A site crowded with acidic side chains poses a chemical problem: a binder has to cover carboxylates that are costly to strip of water, while also accommodating nearby basic and nonpolar groups. Here that site was a largely loop-built surface on a TIGR01244 family phosphatase from Aurantiacibacter, and the binder was a nanobody. All structures and effects on binding were informed guesses from computation, and none was measured.

Target sequence: MEPTKLSETLSVAGQVTAEEVEQLAEAGFKSIICNRPDDEEPGQPDFADIAAAAQAQGMEVRHIPVDAMHPVEMQKDEFARALAEMPAPVLAYCRTGNRCTMLHHAVSG

Starting nanobody: QVKLEESGGGSVQAGGSLRLSCAASGHTSGIIGVGWFRQVPGKEREGVARIYIRRGSTWYADSVRDRFTISQDNAKNTVYLQMNSLKLEDTAIYYCTLLGFDGPLDIIVPLVWGQGTQVTVSS

The two are predicted to dock like this:
């Protein structure tokens, strides 16, 4: 997976795998935020599995899903709080990275 | 063309129960879930519950947790919202919706809305 850097502290990506979490740790990421609810598509890793992989690497991890019940405007304050509290640099992911990018724009504007 | 038919609304005393039904007919390809929203006049619609069809994963708003249950009958293309221990603040128009991806935005959105059914809870 190829993270896209949006700020000095935040990069975004599409869905990550547990194996890729190890690569993110090696690249220096200290935190992961998942903006994707579980069970969207077949073959999607569950958040719990990504969280376990992150914790095994000493990374902090949070689940702040965005979907029809939790639109960007509802989730943006929690996302901003997470970015302020979690060790940087942070990798946020969803299905393609676009929800994470929308959250970044909502908290930056 | 997809159509949604909601039923089961009505009036009930506080502490009572109602069961809402949402039956879909037509082509449902691309639908990943069913949601219920409610709206009190003068306020924004709020999410109440949703179920993703593939594994049956559910979510509930804090205000209805442990009182409402969403379930599906895939043979009938129908989703139910069992509402127990109803409170005055549950009075609203309840809308079911089919959820799917908005391809350009890559977010899950309501793609089809029902007409809404009134639920009125009285003391």
């Amino acid at each position: 997976m190829e993270p896209t850097k949006l700020s000095e502290t935040l990069s975004v990506a599409g869905q990550v795998t547990a194996e890729e979490v190890e690569q993110l740790a090696e690249a220096g990421f200290k935190s992961i935020i998942c903006n994707r609810p579980d069970d969207e598509e077949p073959g999607q890793p569950d958040f719990a599995d990504i969280a376990a992989a992150a914790q095994a690497q000493g990374m902090e991890v949070r689940h702040i899903p965005v979907d029809a019940m939790h639109p960007v405007e509802m989730q943006k304050d929690e996302f901003a709080r997470a970015l302020a509290e979690m060790p940087a640099p942070v990798l946020a992911y969803c299905r393609t990275g676009n929800r994470c990018t929308m959250l970044h724009h909502a908290v930056s504007g | 063309q997809v159509k949604l038919e909601e039923s089961g609304g009505g009036s009930v005393q506080a502490g009572g129960s109602l069961r809402l039904s949402c039956a879909a007919s037509g082509h449902t390809s691309g639908i990943i879930g069913v949601g219920w929203f409610r709206q009190v006049p003068g306020k924004e619609r709020e999410g109440v519950a949703r179920i993703y069809i593939r594994r049956g994963s559910t979510w509930y708003a804090d205000s209805v947790r442990d009182r409402f249950t969403i379930s599906q009958d895939n043979a009938k293309n129908t989703v139910y919202l069992q509402m127990n221990s109803l409170k005055l603040e549950d009075t609203a128009i309840y809308y079911c919706t089919l959820l799917g991806f908005d391809g350009p935005l890559d977010i899950i959105v309501p793609l089809v809305w029902g007409q809404g059914t009134q639920v009125t809870v009285s003391s």

Numbering ran sequentially along each chain, without an antibody scheme. Every mutation was in the binder, and the starting design served as the initial running best.

Trial 1, p.Arg55Lys/p.Asp106Gly: predicted binding deteriorated sharply versus the running best. In CDR2, Arg55 had formed salt bridges with target Asp39 and Asp46, while CDR3 Asp106 had paired with target Arg95 and hydrogen-bonded to Thr96. Lysine kept the charge but lacked the forked guanidinium, and glycine offered no side chain. The complex could not be modelled reliably.

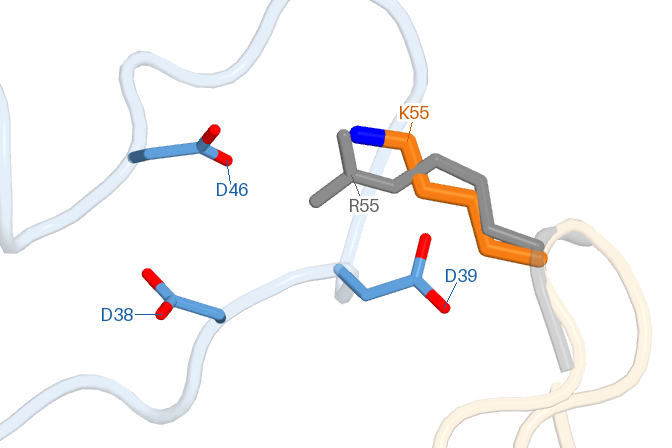
Position 55 in p.Arg55Lys near target Asp38, Asp39 and Asp46, with the old side chain gray, the new one orange and target residues blue. These views use one predicted model apiece and draw its polar contacts as dashes; the description keeps to bonds found in a majority of the models.

For the p.Leu99Tyr/p.Leu105Phe variant in trial 2, the expected strength of binding shrank greatly. These CDR3 leucines had grazed target Ala68 and made a backbone hydrogen bond to target Asn98, respectively. Aromatic rings may have crowded the loop, though no dependable placement emerged to show it.

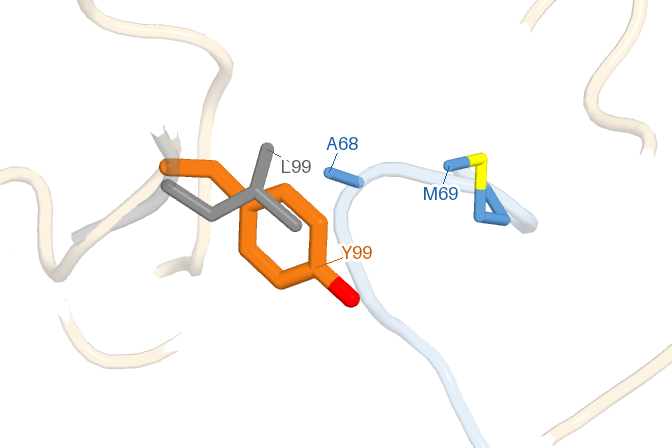
The p.Leu99Tyr mutation beside target Ala68 and Met69.

In trial 3, p.Tyr52Val/p.Ser57His brought a steep decline in predicted affinity from the running best. In CDR2, Tyr52 had lain against target Pro37 and Asp39 and hydrogen-bonded to Asp67, while Ser57 had bonded to Asp39. The new arrangement was uncertain, but valine lacked tyrosine's reach and histidine needed more room than serine.

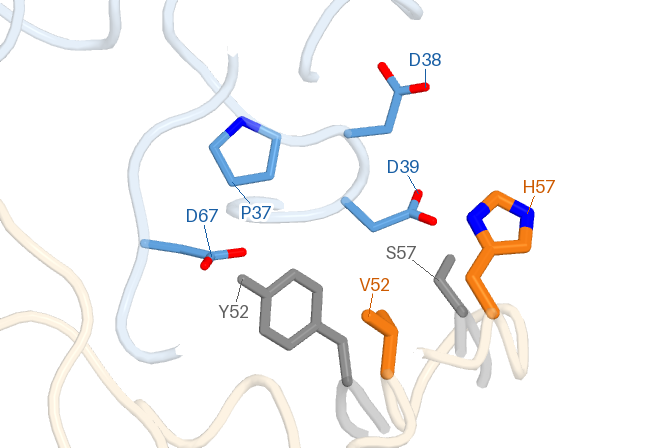
The p.Tyr52Val/p.Ser57His mutations near target Pro37, Asp39 and Asp67.

Carrying p.Tyr52Asn/p.Phe101Tyr/p.Leu105Gly, the trial 4 binder was severely impaired in modelled binding. Asparagine removed the ring at 52, tyrosine added a hydroxyl where CDR3 Phe101 had rested on target Glu40, Glu41 and Arg95, and glycine may have loosened the backbone that met Asn98. No credible complex resulted.

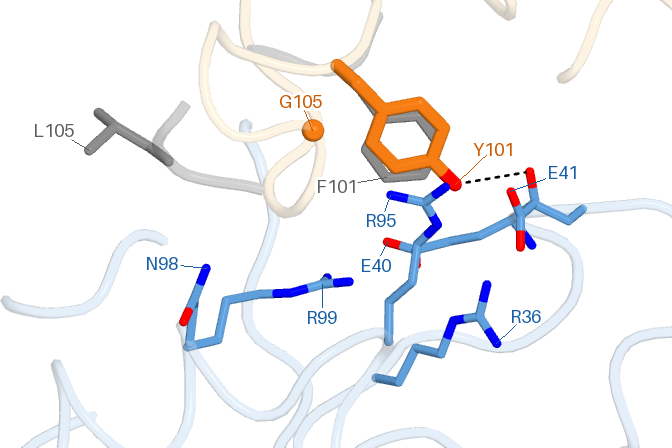
The p.Phe101Tyr/p.Leu105Gly mutations near target Glu40, Glu41, Arg95 and Asn98.

In the p.Gly35Leu/p.Gly56Phe/p.Asp106Gln variant of trial 5, predicted recognition of the target was much poorer than in the running best. The glycines, in CDR1 and CDR2, had sat just within reach of target Met69 and Asp39, possibly leaving little space for bulk. Glutamine also removed the charge facing Arg95. The binder's position remained unresolved.

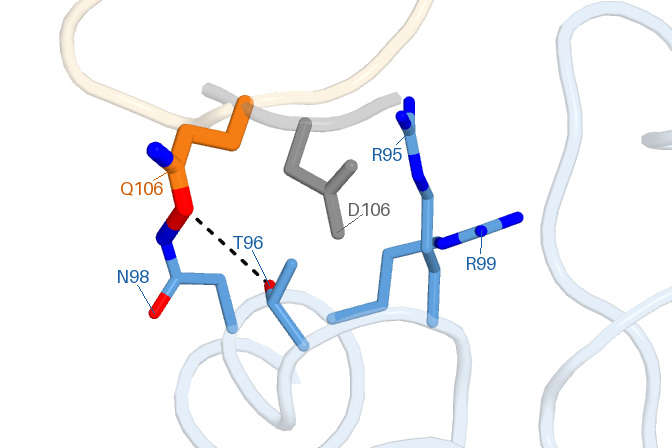
The p.Asp106Gln mutation near target Arg95, Thr96 and Arg99.

In trial 6, p.Trp59Gly/p.Val109Leu probably improved binding, by the prediction. CDR2 Trp59 had covered target Met69 and His70 and hydrogen-bonded to the latter, whereas glycine only brushed Met69. CDR3 Leu109, like valine, scarcely reached Ala68. Binder Tyr52 traded its contacts with Pro37 and Asp67 for Glu40, and Arg55 lost its backbone bond to Asp39. These changes did not readily explain the gain. Both mutations were carried forward as the running best.

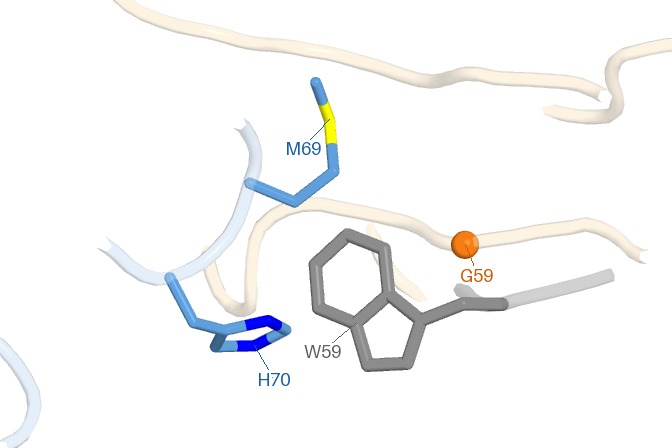
The p.Trp59Gly mutation beside target Met69 and His70.

Trial 7, p.Ser57Tyr/p.Gly59Asp/p.Leu109Phe: computed binding deteriorated greatly versus the running best. Rings replaced the serine bonded to target Asp39 and the leucine near Ala68, while a carboxylate appeared near Met69. Crowding or added negative charge could have been responsible, but no trustworthy structure was obtained.

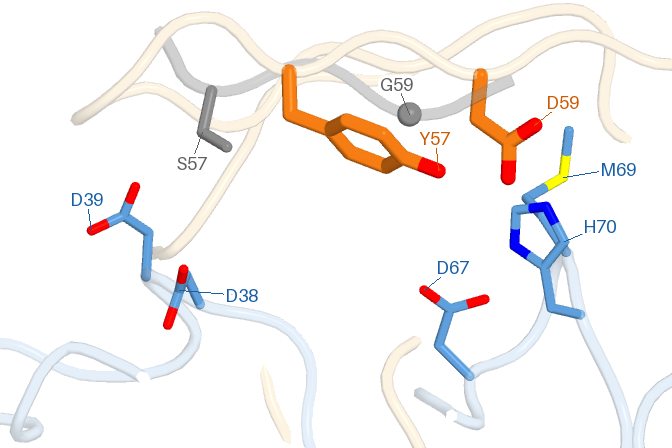
The p.Ser57Tyr/p.Gly59Asp mutations near target Asp39, Asp67, Met69 and His70.

For the p.Tyr52Glu/p.Leu105Phe variant in trial 8, predicted binding strength fell steeply. Tyr52 had lain on target Asp39 and Glu40, which would likely repel a glutamate, and Leu105 had by then also nestled against target Met102. The new contacts could not be established.

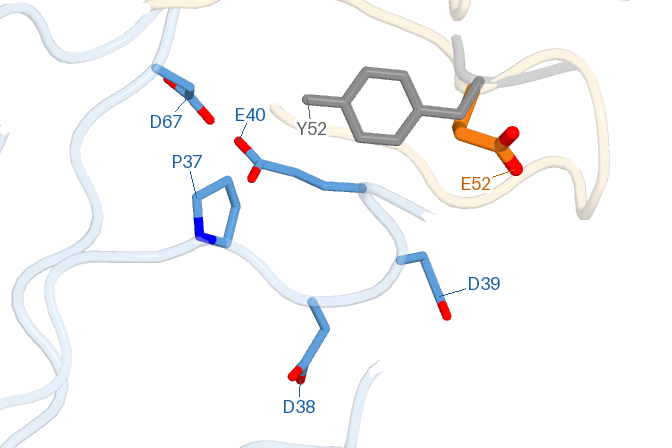
The p.Tyr52Glu mutation near target Asp39, Glu40 and Asp67.

In trial 9, p.Arg50Val/p.Leu105Val/p.Ile107Leu gave a large decline in expected affinity. CDR2 Arg50 had formed a salt bridge with target Asp67 and leaned on Met69, and valine could not supply that charge. The other mutations reshaped the CDR3 side chains touching target Met102. The binder found no convincing position.

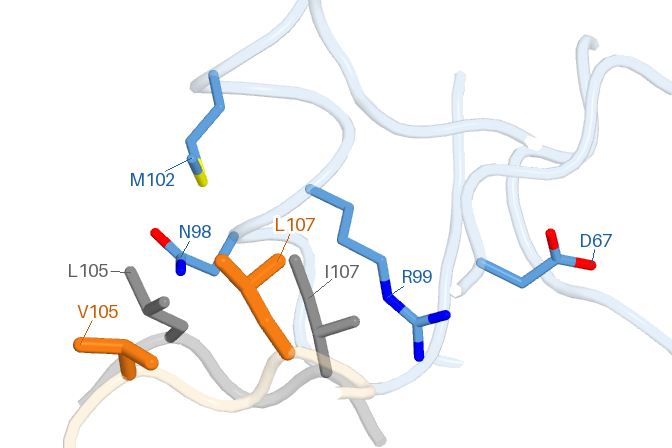
The p.Leu105Val/p.Ile107Leu mutations near target Asn98, Arg99 and Met102.

Carrying p.Arg55Glu/p.Leu105Tyr, the trial 10 binder was impaired in predicted binding relative to the running best. Glu55 still touched target Asp39, but like charges now met where there had been a salt bridge. Tyr105 kept the backbone bond to Asn98 and lost the contact with Met102. Either change could have contributed.

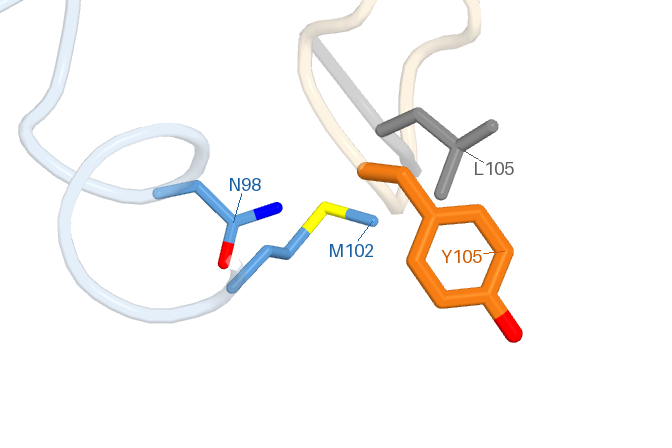
The p.Leu105Tyr mutation beside target Asn98 and Met102.

In the p.Ser57Tyr/p.Ile107Thr variant of trial 11, modelled recognition was far poorer than in the running best. A bulky ring again replaced the serine at target Asp39, and threonine offered less nonpolar surface where Ile107 had met Asp67, Arg99 and Met102. The geometry was too uncertain to interpret.

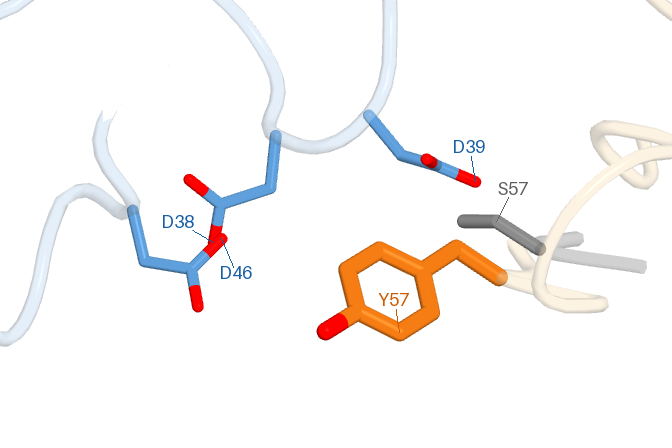
The p.Ser57Tyr mutation near target Asp38, Asp39 and Asp46.

In trial 12, p.Arg54Trp/p.Asp106Thr/p.Ile108Glu was predicted to improve binding greatly. CDR2 Arg54 had by then touched only target Pro42, whereas tryptophan spread across Asp39, Glu41 and Pro42. Thr106 gave up the Arg95 salt bridge and the backbone bond to Arg99 but still hydrogen-bonded to Thr96. In CDR3, Ile108 had rested on Glu40; glutamate lay against Asp67 and Ala68 and bonded to the Ala68 backbone, despite the like charge of nearby Glu40. Binder Tyr52 also regained Pro37. Broader packing plausibly outweighed the electrostatic costs, though no mutation was tested alone. All three entered the running best.

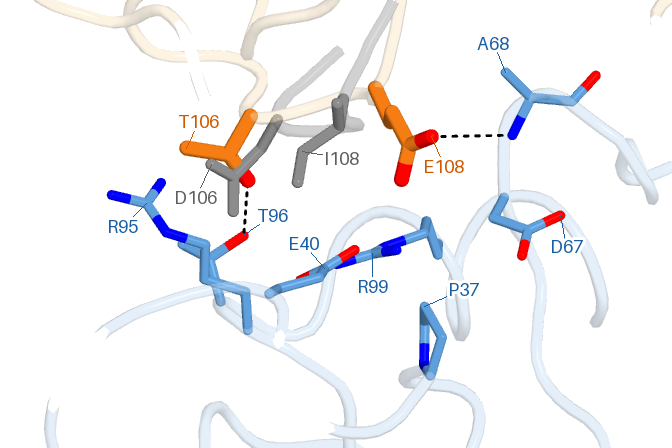
The p.Asp106Thr/p.Ile108Glu mutations near target Glu40, Asp67, Ala68, Arg95 and Thr96.

Trial 13, p.Tyr52Trp/p.Phe101Leu/p.Leu105Ile: predicted binding deteriorated sharply versus the running best. Trp52 retained target Asp39 and Glu40 but lost Pro37, Leu101 kept phenylalanine's partners, and Ile105 touched Asp67 instead of bonding to Asn98. Binder Trp54 gained a hydrogen bond to the Asp39 backbone, but Thr106 lost its bond to Thr96 and framework Phe37 left Met69, suggesting a wider shift in fit.

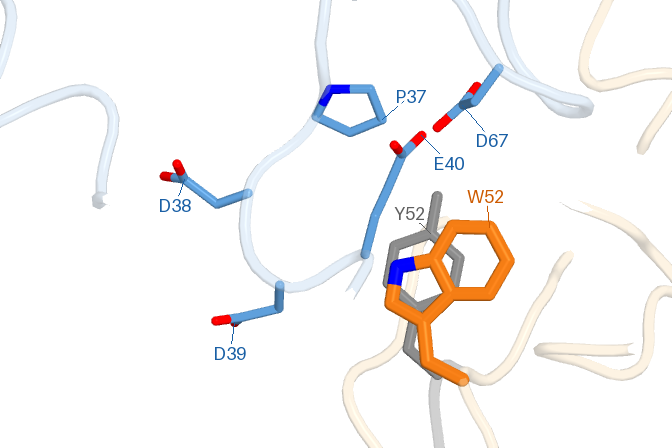
The p.Tyr52Trp mutation near target Pro37, Asp39 and Glu40.

For the p.Tyr52Asn/p.Phe101Tyr/p.Glu108Ile variant in trial 14, computed binding strength shrank greatly. The first two mutations altered the rings flanking target Glu40, as in trial 4, and isoleucine removed the glutamate bonded to Ala68. No reliable complex emerged, and the cost of restoring Ile108 could not be separated out.

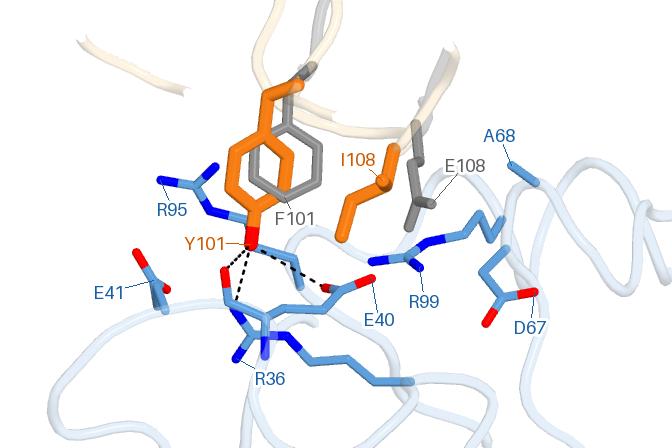
The p.Phe101Tyr/p.Glu108Ile mutations near target Glu40, Glu41, Ala68 and Arg95.

In trial 15, p.Tyr52Phe/p.Arg55Ser/p.Ile107Glu produced a steep decline in predicted affinity. Phe52 preserved tyrosine's packing, but Ser55 exchanged the salt bridges to target Asp39 and Asp46 for a bond to the Asp39 backbone. Glu107 left Met102 without finding a stable partner. Binder Ile32 newly reached Glu40 and binder Asp102 bonded to Thr96, apparently too little to offset these losses and those of the Phe37 contact with Met69 and the hydrogen bonds from Leu105 and Thr106.

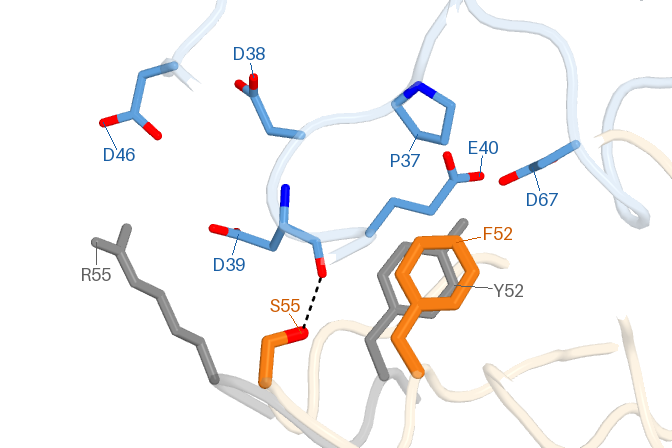
The p.Tyr52Phe/p.Arg55Ser mutations near target Pro37, Asp39, Glu40 and Asp46.

Carrying p.Arg50Asn/p.Ser57Glu, the trial 16 binder was severely impaired in expected binding. Asparagine removed the charge paired with target Asp67, and glutamate introduced an acid where serine had touched Asp39. Both plausibly worsened the charge match, although the complex stayed poorly defined.

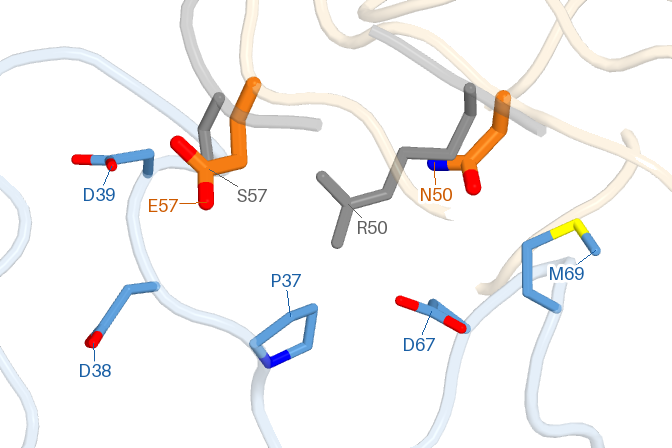
The p.Arg50Asn/p.Ser57Glu mutations near target Asp39, Asp67 and Met69.

The overall best was the trial 12 design, p.Arg54Trp/p.Trp59Gly/p.Asp106Thr/p.Ile108Glu/p.Val109Leu, with a confidently modelled interface and far better predicted binding than the start.

Final nanobody: QVKLEESGGGSVQAGGSLRLSCAASGHTSGIIGVGWFRQVPGKEREGVARIYIWRGSTGYADSVRDRFTISQDNAKNTVYLQMNSLKLEDTAIYYCTLLGFDGPLTIELPLVWGQGTQVTVSS

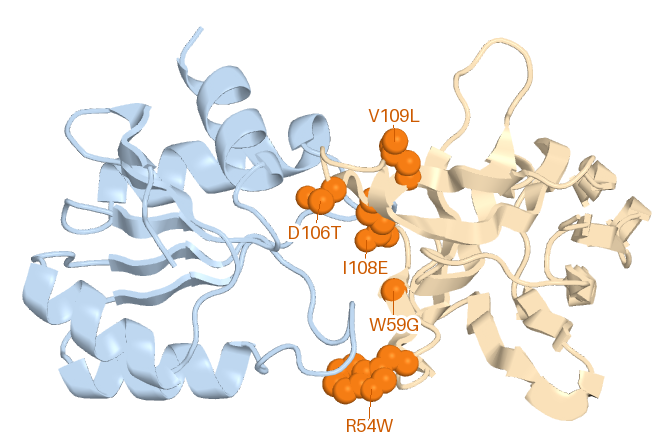
The whole final complex, with the target pale blue, the binder pale orange and side chains differing from the start as orange spheres.

The predictions favored a binder that combined selective charge pairing with broad packing, although grouped mutations left each preference an inference. Arginines at binder positions 50 and 55 met target Asp67 and the Asp39/Asp46 pair. Aromatic Tyr52, Trp54 and Phe101 covered the target loop from Pro37 to Pro42, beside a small Ser57. Binder Phe37 and Leu99 supplied nonpolar contact around target Ala68 and Met69, and Ile107 did so at Met102. Leu105, Thr106 and Glu108 hydrogen-bonded to Asn98, Thr96 and Ala68, respectively, while neither a large residue at 59 nor a salt bridge to Arg95 was required. The predictions disfavored combinations that replaced Arg50, Arg55, Tyr52 or Leu105, enlarged Ser57, made position 107 polar, or set an acid beside target Asp39.